# Antibody mutations against an HTH-like domain-containing protein

The target is an HTH-like domain-containing protein from Pseudomonadota.

Target sequence: MAITTTLASIGEALEKSPRNGYVAELHLQVIKHHNALQNVTGKEFCEGLGIGTSFGTEFAKMKKIAPRLIQAGLDVDKL

Starting antibody Fv, numbered sequentially along each chain: VH: QVQLVQSGAELKKPGSSVKVSCKASGYLFLVQAVNWVKQAPGQGLEWIGRIRPATEDIHYNQDFKDKATLTVDKSTNTAYMELSSLRSEDTAVYYCARLYDRSLQDWGQGTLVTVSS VL: DIQMTQSPSTLSASVGDRVTITCKASENIDYTLSWYQQKPGKAPKLLIYGASNLQTGVPSRFSGSGSGTDFTLTISSLQPDDFATYYCGQYDYFRFTFGQGTKVEVK

Modelled complex:
Amino acid sequence: MAITTTLASIGEALEKSPRNGYVAELHLQVIKHHNALQNVTGKEFCEGLGIGTSFGTEFAKMKKIAPRLIQAGLDVDKL
Amino acid sequence: QVQLVQSGAELKKPGSSVKVSCKASGYLFLVQAVNWVKQAPGQGLEWIGRIRPATEDIHYNQDFKDKATLTVDKSTNTAYMELSSLRSEDTAVYYCARLYDRSLQDWGQGTLVTVSS
Amino acid sequence: DIQMTQSPSTLSASVGDRVTITCKASENIDYTLSWYQQKPGKAPKLLIYGASNLQTGVPSRFSGSGSGTDFTLTISSLQPDDFATYYCGQYDYFRFTFGQGTKVEVK
Repeated sequence: MAITTTLASIGEALEKSPRNGYVAELHLQVIKHHNALQNVTGKEFCEGLGIGTSFGTEFAKMKKIAPRLIQAGLDVDKL
Repeated sequence: QVQLVQSGAELKKPGSSVKVSCKASGYLFLVQAVNWVKQAPGQGLEWIGRIRPATEDIHYNQDFKDKATLTVDKSTNTAYMELSSLRSEDTAVYYCARLYDRSLQDWGQGTLVTVSS
Repeated sequence: DIQMTQSPSTLSASVGDRVTITCKASENIDYTLSWYQQKPGKAPKLLIYGASNLQTGVPSRFSGSGSGTDFTLTISSLQPDDFATYYCGQYDYFRFTFGQGTKVEVK
């Protein structure tokens, strides 16, 4: 999946989330797509997606924890 | 720079259709939604709908669902709005605008569509 | 649908005046409100996003405040360039809605 397609699907998922569930959905989407996002900086992610650059920290955190969650049994395809 | 460049003014007869273009540059066109806005003479801004180019996911203002059709050409980074069955009340300036951080940050210059017999 | 109600519809003011425009949302929209300026024959221009953040290049005499349902745009000292029509707008899910506009004109 091209990086632009991945970012577009994340943007659509964020739009579908309730107003108070926006950050939670962002976390889930980064974990779901962590493999495609491995070489993407937080700045590139936020500017490409069209969201506030302060979310770069949340992006980095979720990329960091995703491998351990998957090793523990998380199925990203069910997210 | 982000730029949204729209096609030129149109003079149309009632019952015909028109297709307005919006060519985007300077950002990830495929990722970020393009919105369309109507402004009738002397009136305020009225949202028509929006399209996310990569997914072609479209949402319309209910008032425009039978009037406007939004499409994109991904290869030329161009969004289109087609208005069908034109009537005099469709006379307006039509804008495209880029959604960024939940606001309409960049706007096209506008396209005047005039419907007159 | 979320409705945005601006007041006043028209405001007469002089250079140097403090101008205040309000926008009321029909339901809680938290901070997802933006303000736009439009001059005759021109496209709208984003002034304020997220209720209170100045867009790049917007003079510091413009400020935004509020959250939830009640929002305010303030021009601390009106300049000749500020005679224009102002719109609030909000994004919710897939939809964008505008207030009806406030025309700021010469007294």

All structures and binding effects here are computed predictions that still await experimental testing.

## Heavy-chain D101F and light-chain Y91N

With heavy-chain D101F in CDR-H3 and light-chain Y91N in CDR-L3, the modelled interface deteriorates. Phe101 keeps the main-chain hydrogen bond to target Gly50 but loses the bond that Asp101 makes to the backbone of target Gly52. The shorter Asn91 gives up the tyrosine's hydrogen bond and packing with target Glu15. Either loss could be responsible, and neither mutation is kept.

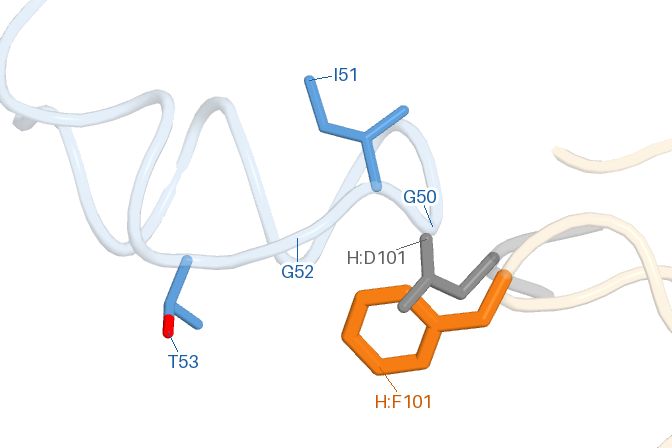
Heavy-chain D101F beside target Gly50 to Thr53, with the old side chain gray, the new one orange and target residues blue. Each close-up shows one of several predicted models, with close polar atoms joined by dashes; only those that persist from model to model count as bonds in the text.

## Heavy-chain Y100V

Heavy-chain Y100V, in CDR-H3, is computed to be unfavorable relative to the parent sequence. Both side chains rest against target Gly50, so the contacts alone do not explain the result. A broad ring may cover the exposed backbone of a glycine better than a short, branched valine can.

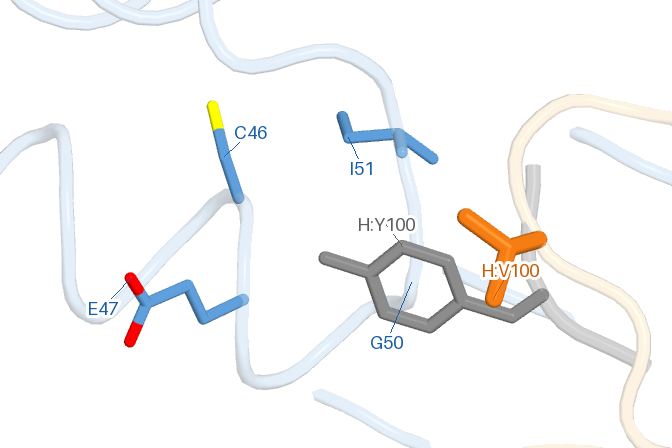
Heavy-chain Y100V with target Cys46, Glu47, Gly50 and Ile51.

## Heavy-chain Q32Y

The modelled interface deteriorates sharply on introducing heavy-chain Q32Y in CDR-H1. Gln32 hydrogen-bonds to the backbone of target Glu47 and Gly48, at the end of a helix, and lies against target Gly50. The tyrosine candidate yields no reliable bound structure, but a rigid ring probably cannot reproduce the fit of that slender amide.

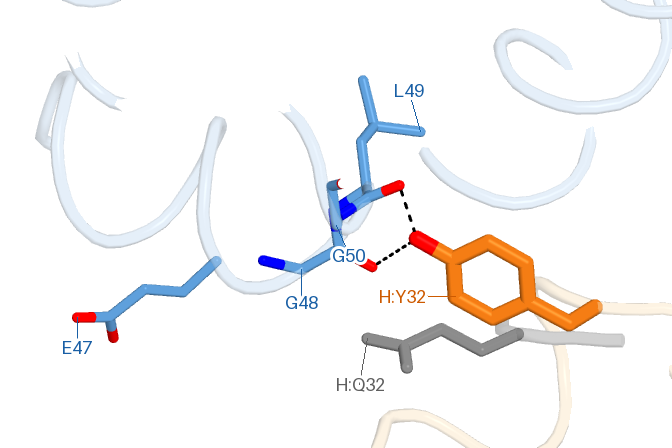
Heavy-chain Q32Y with target Glu47, Gly48, Leu49 and Gly50.

## Heavy-chain Y100W and R102P

Together, heavy-chain Y100W and R102P are computed to be unfavorable. Trp100 extends its reach from target Gly50 to Glu47 and Ile51, while Pro102, like the arginine before it, stays peripheral. Nearby, heavy-chain Asp101 trades its bond to target Gly52 for a salt bridge with target Arg19, which loses its bridge to light-chain Asp92 and its packing with light-chain Ile29. This rearrangement may outweigh the added ring surface.

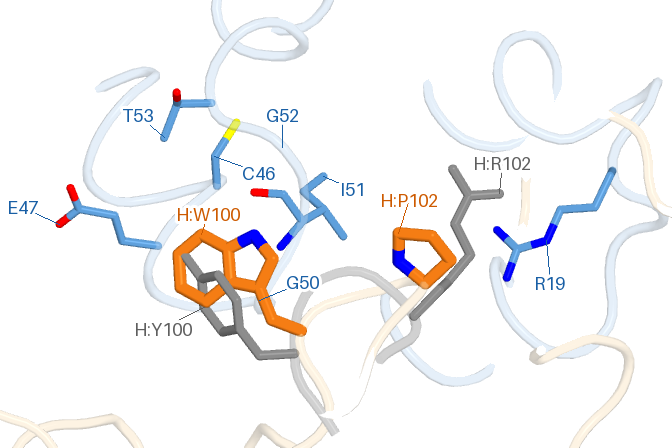
Heavy-chain Y100W and R102P with target Arg19, Cys46, Glu47 and Gly50 to Thr53.

## Heavy-chain A54P

Heavy-chain A54P, in CDR-H2, proves strongly unfavorable in the calculation. Alanine only grazes target Ala8, whereas proline presses against target Thr4 and Ala8. However, heavy-chain Arg52 and Asp101 lose their hydrogen bonds to the backbone of target Gly11 and Gly52, respectively. The proline may constrain the loop and shift how the antibody sits.

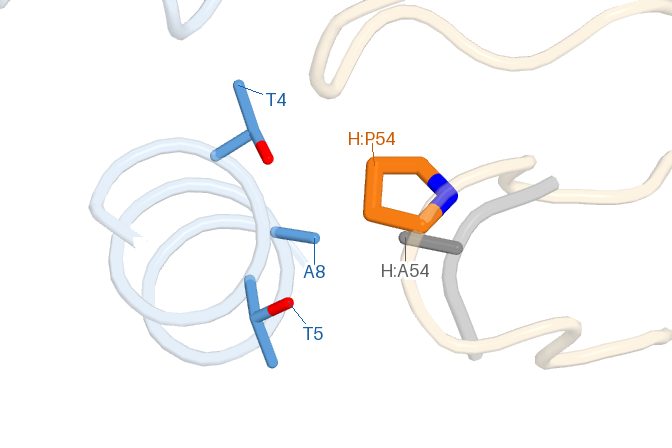
Heavy-chain A54P with target Thr4, Thr5 and Ala8.

## Heavy-chain V31T

Under heavy-chain V31T, in CDR-H1, the modelled interface deteriorates markedly. Val31 nestles among target Thr4, Leu7 and Leu49. Threonine leaves Leu49 and hydrogen-bonds to the backbone of target Gly48, while heavy-chain Gln32 loses its own bond there and heavy-chain Arg52 releases target Gly11. The hydroxyl seems to disturb the neighboring bonds while bringing polarity into a largely nonpolar patch.

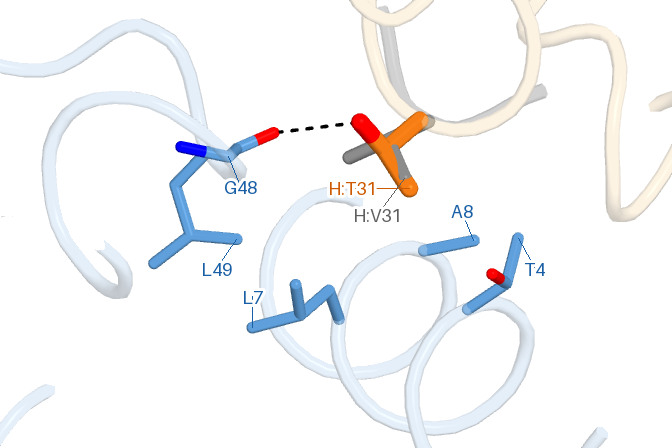
Heavy-chain V31T with target Thr4, Leu7, Ala8, Gly48 and Leu49.

## Heavy-chain L28S and V31A

Combining heavy-chain L28S and V31A leaves the modelled interface essentially unchanged, and the parent sequence stays. Ser28 meets target Gly48 as leucine does, and Ala31 only brushes the patch that valine fills. Unless the serine compensates, lost packing at position 31 costs little, which suggests that threonine's problem is its hydroxyl.

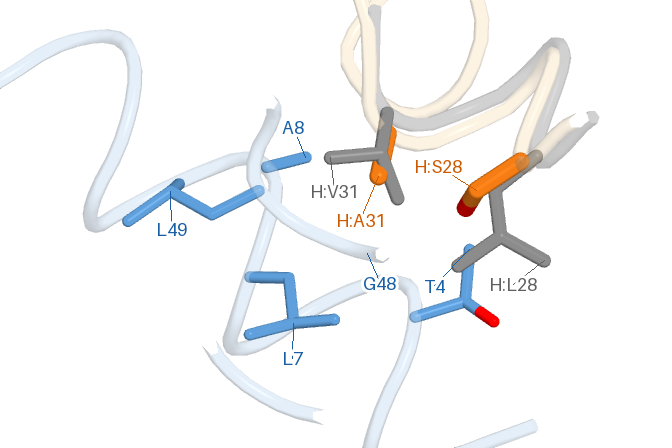
Heavy-chain V31A and L28S with target Thr4, Leu7, Ala8, Gly48 and Leu49.

## Heavy-chain D101Q and light-chain Y93N

Heavy-chain D101Q with light-chain Y93N is computed to be about neutral, and neither is adopted. Gln101 drops the bond to target Gly52 but retains the main-chain bond to target Gly50 and the packing on target Ile51. In CDR-L3, tyrosine and asparagine alike merely skim target Glu15. The Gly52 bond therefore looks dispensable in this combination.

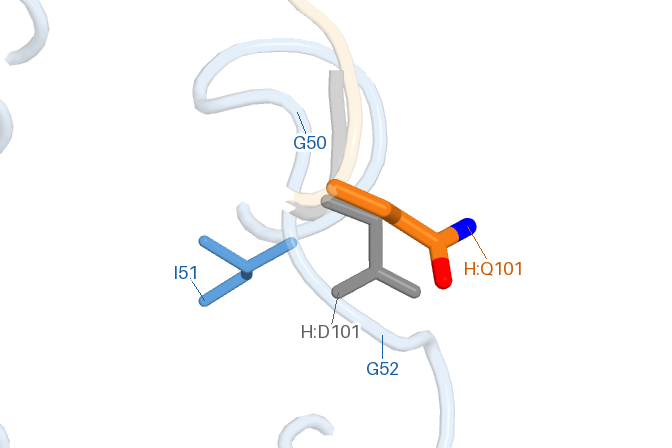
Heavy-chain D101Q with target Gly50, Ile51 and Gly52.

## Heavy-chain R52H

For heavy-chain R52H, in CDR-H2, the computed effect is severely unfavorable. Arg52 lies along a target helix over Ala8, Gly11 and Glu12, bonding to the Gly11 backbone and forming a salt bridge with Glu15. Histidine gives no trustworthy model of the complex. Shorter and mostly uncharged, it presumably supplies neither the reach nor the charge.

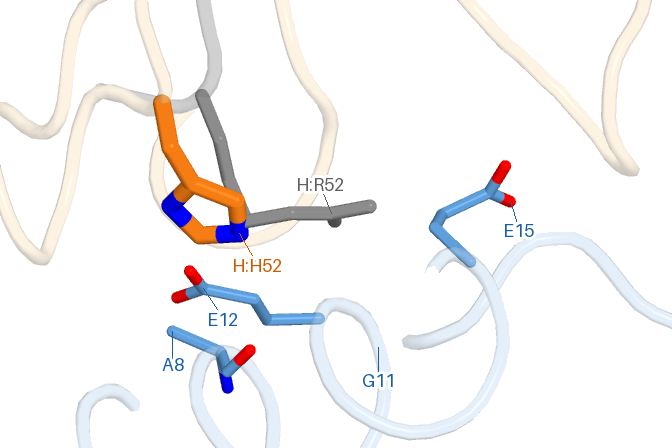
Heavy-chain R52H with target Ala8, Gly11, Glu12 and Glu15.

## Heavy-chain D57N and light-chain F94Y

With heavy-chain D57N in CDR-H2 and light-chain F94Y in CDR-L3, the modelled interface improves. Asp57 holds a negative charge close to target Glu12, and asparagine replaces that likely repulsion with a hydrogen bond. Tyr94 lies against target Glu15 and Lys16 just as phenylalanine does. Charge relief is the more obvious explanation, though the mutations are not tested apart. Both enter the parent sequence.

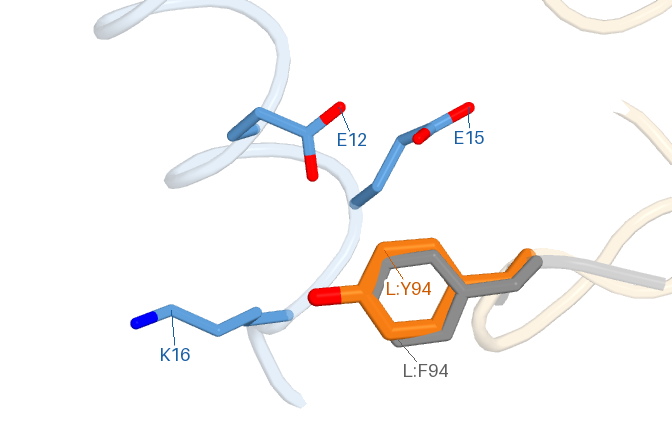
Light-chain F94Y with target Glu12, Glu15 and Lys16.

## Heavy-chain D101Q and light-chain D92R

Pairing heavy-chain D101Q with light-chain D92R is computed to be unfavorable. Gln101 again keeps target Gly50 and Ile51 while releasing Gly52. In CDR-L3, Arg92 replaces a salt bridge to target Arg19 with a like-charge encounter, although light-chain Asp30 picks up a bridge to that arginine. Since D101Q is tolerated in the earlier pairing, suspicion falls on the charge reversal.

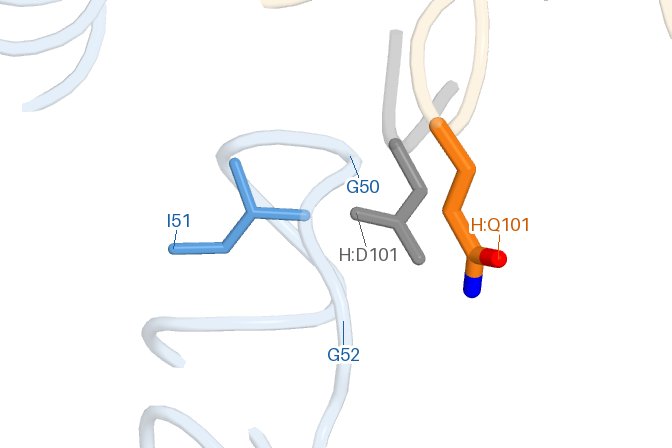
Heavy-chain D101Q with target Gly50, Ile51 and Gly52.

## Heavy-chain R52K and Y100L

The modelled interface deteriorates greatly with heavy-chain R52K and Y100L. In the current parent sequence, Arg52 bridges to both target Glu12 and Glu15. Lysine keeps those bridges but loses the helix packing and the bond to target Gly11, and heavy-chain Arg50 loses its bridges to both glutamates. Leu100 still touches target Gly50. Charge alone may be insufficient at position 52, though removing the Tyr100 ring could also contribute.

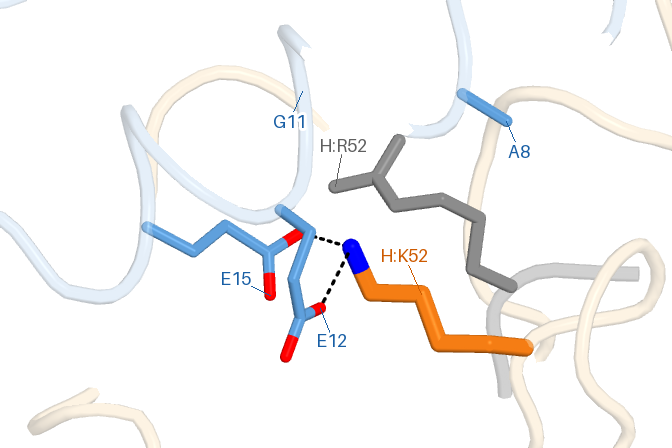
Heavy-chain R52K with target Ala8, Gly11, Glu12 and Glu15.

## Light-chain Y93Q

Light-chain Y93Q is computed to be favorable and joins the parent sequence. Tyr93 by now rests on target Lys16 and Pro18. Glutamine instead hydrogen-bonds to the Lys16 backbone and fits against target Ser17 and Pro18, where the helix gives way to a loop. Light-chain Gln90 and Asp92 gain hydrogen bonds to target Arg19, and heavy-chain Leu99 meets target Glu15. The flexible amide seems to let CDR-L3 settle closer, with a reach that the earlier asparagine may lack.

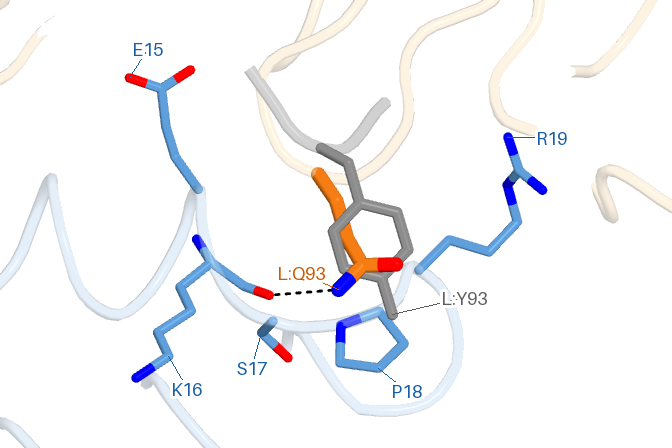
Light-chain Y93Q with target Glu15 through Arg19.

## Light-chain T32D and Q93Y

When light-chain T32D in CDR-L1 accompanies light-chain Q93Y, the modelled interface deteriorates. Asp32 turns threonine's hydrogen bond with target Arg19 into a salt bridge. The restored Tyr93 touches only target Lys16, without the backbone bond, and light-chain Asp92 and Tyr94 lose their bonds to the target backbone too. Undoing the glutamine plausibly explains the decline, leaving the aspartate's own effect unresolved.

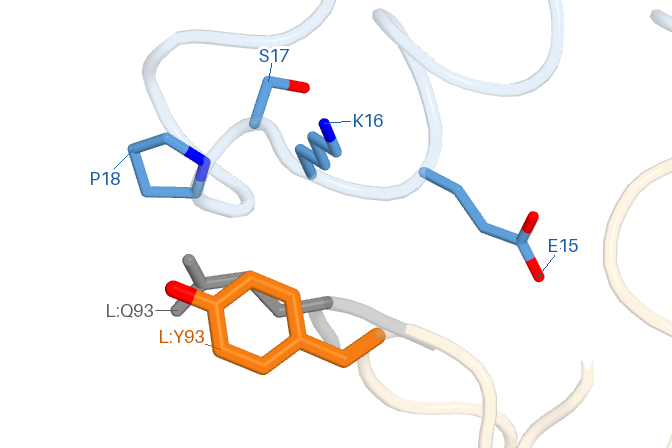
Light-chain Q93Y with target Glu15, Lys16, Ser17 and Pro18.

## Heavy-chain R52Y and light-chain T32H

The candidate carrying heavy-chain R52Y and light-chain T32H is computed to be highly unfavorable. It removes the arginine that engages target Gly11, Glu12 and Glu15, along with the threonine that bonds to target Arg19. No dependable bound structure emerges, so the new contacts are unknown. The earlier replacements make the loss of Arg52 a likely cause, but His32 may add to it.

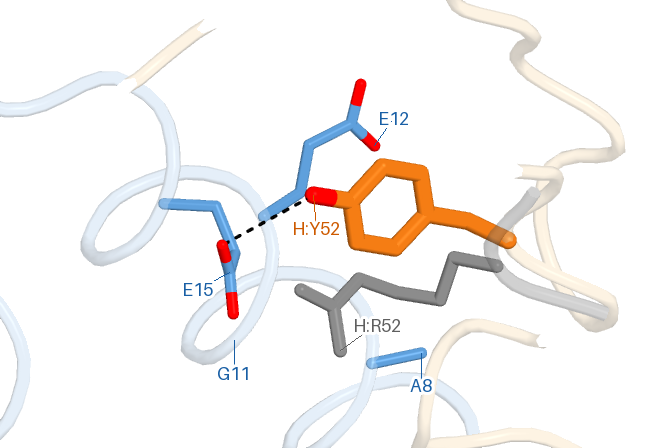
Heavy-chain R52Y with target Ala8, Gly11, Glu12 and Glu15.

## Light-chain D92E

Light-chain D92E makes no appreciable difference to the modelled interface and is not retained. In this parent sequence, Asp92 lies against target Arg19 and bonds to its backbone without forming a salt bridge. The longer glutamate keeps those contacts and adds the bridge. Solvent exposure or the extra flexibility may cancel its benefit.

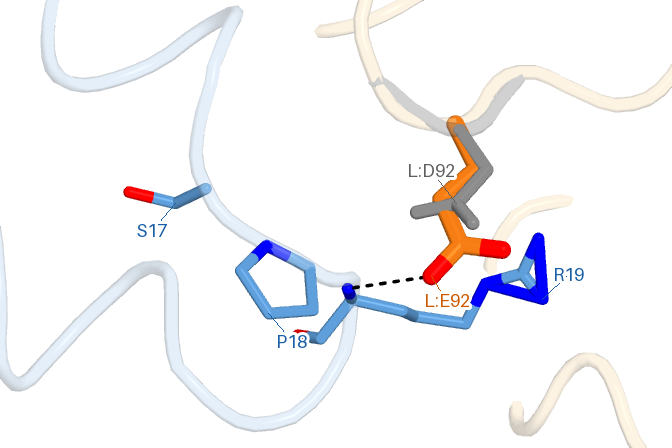
Light-chain D92E with target Ser17, Pro18 and Arg19.

## Heavy-chain L28N

The computed effect of heavy-chain L28N is roughly neutral, so leucine stays. Leu28 rests on target Gly48, whereas asparagine hardly reaches it. Taken with the earlier serine candidate, this suggests that the contact at this edge of CDR-H1 contributes little.

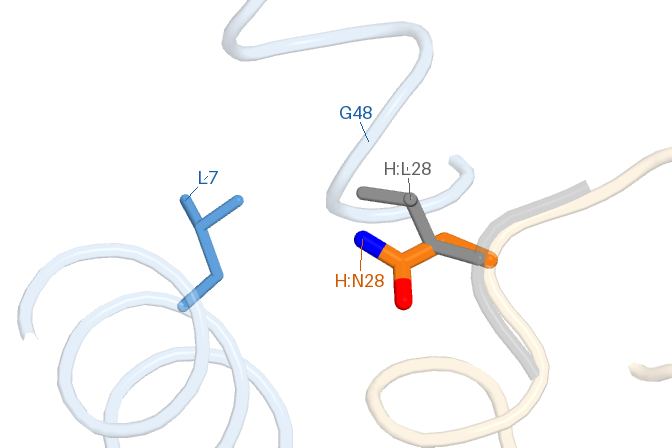
Heavy-chain L28N with target Leu7 and Gly48.

## Heavy-chain R102Y and light-chain D30R

Heavy-chain R102Y combined with light-chain D30R, in CDR-L1, comes out unfavorable in the calculation. Tyr102 leans on target Tyr22, as Arg102 now does. Asp30 sits loosely near target Arg19, while Arg30 reaches target Asn20. Light-chain Asp92 loses its bond to the Arg19 backbone, and heavy-chain Leu99 leaves target Glu15. Added positive charge near Arg19 may be responsible, but the two mutations cannot be separated.

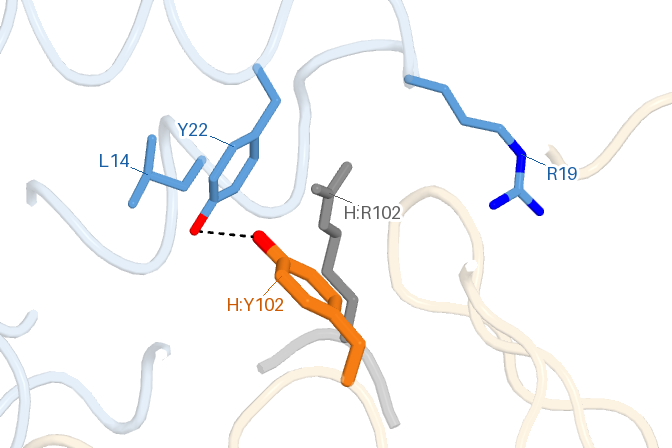
Heavy-chain R102Y with target Leu14, Arg19 and Tyr22.

## The resulting design

The best design carries heavy-chain D57N with light-chain Y93Q and F94Y. Its interface is modelled with confidence and is computed to be far more favorable than the starting one.

Final sequence: VH: QVQLVQSGAELKKPGSSVKVSCKASGYLFLVQAVNWVKQAPGQGLEWIGRIRPATENIHYNQDFKDKATLTVDKSTNTAYMELSSLRSEDTAVYYCARLYDRSLQDWGQGTLVTVSS VL: DIQMTQSPSTLSASVGDRVTITCKASENIDYTLSWYQQKPGKAPKLLIYGASNLQTGVPSRFSGSGSGTDFTLTISSLQPDDFATYYCGQYDQYRFTFGQGTKVEVK

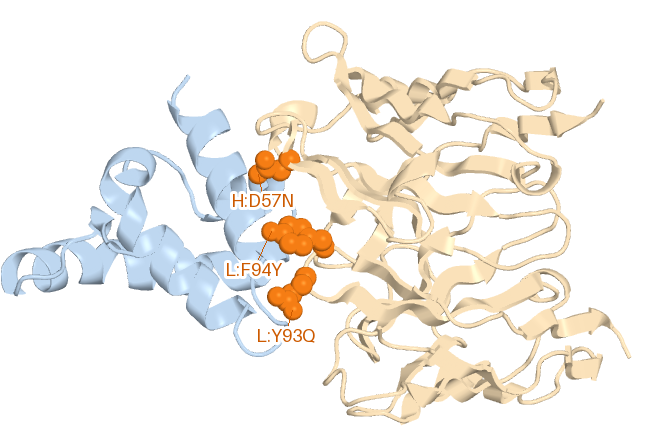
The whole final complex, with the target pale blue, the binder pale orange and side chains that differ from the start as orange spheres.

## What this target wants from a binder

Along the target helix bearing Gly11, Glu12 and Glu15, the predictions favor arginine at heavy-chain position 52, which combines charge, packing and a backbone hydrogen bond. Every candidate replacing it fares much worse. Heavy-chain Arg50 and light-chain Tyr91 and Tyr94 also engage this helix, and a neutral amide appears preferable to an acid at heavy-chain position 57.

At the target loop from Ser17 to Arg19, the predictions favor glutamine at light-chain position 93, able to reach the backbone of target Lys16. Light-chain Ile29, Thr32 and Gln90 help hold target Arg19, and either acid serves at light-chain position 92. Candidates adding arginine nearby fare worse, though always alongside a second mutation.

Around target Glu47 to Gly52, the models favor heavy-chain Gln32, Tyr100 and the main-chain bond from position 101. Heavy-chain position 31, facing target Thr4 and Leu7, seems best small and nonpolar, while position 28 is permissive. The predictions argue against heavy-chain Thr31, Tyr32 and Pro54, and against gaining a local contact at the expense of the surrounding hydrogen bonds to the target's backbone.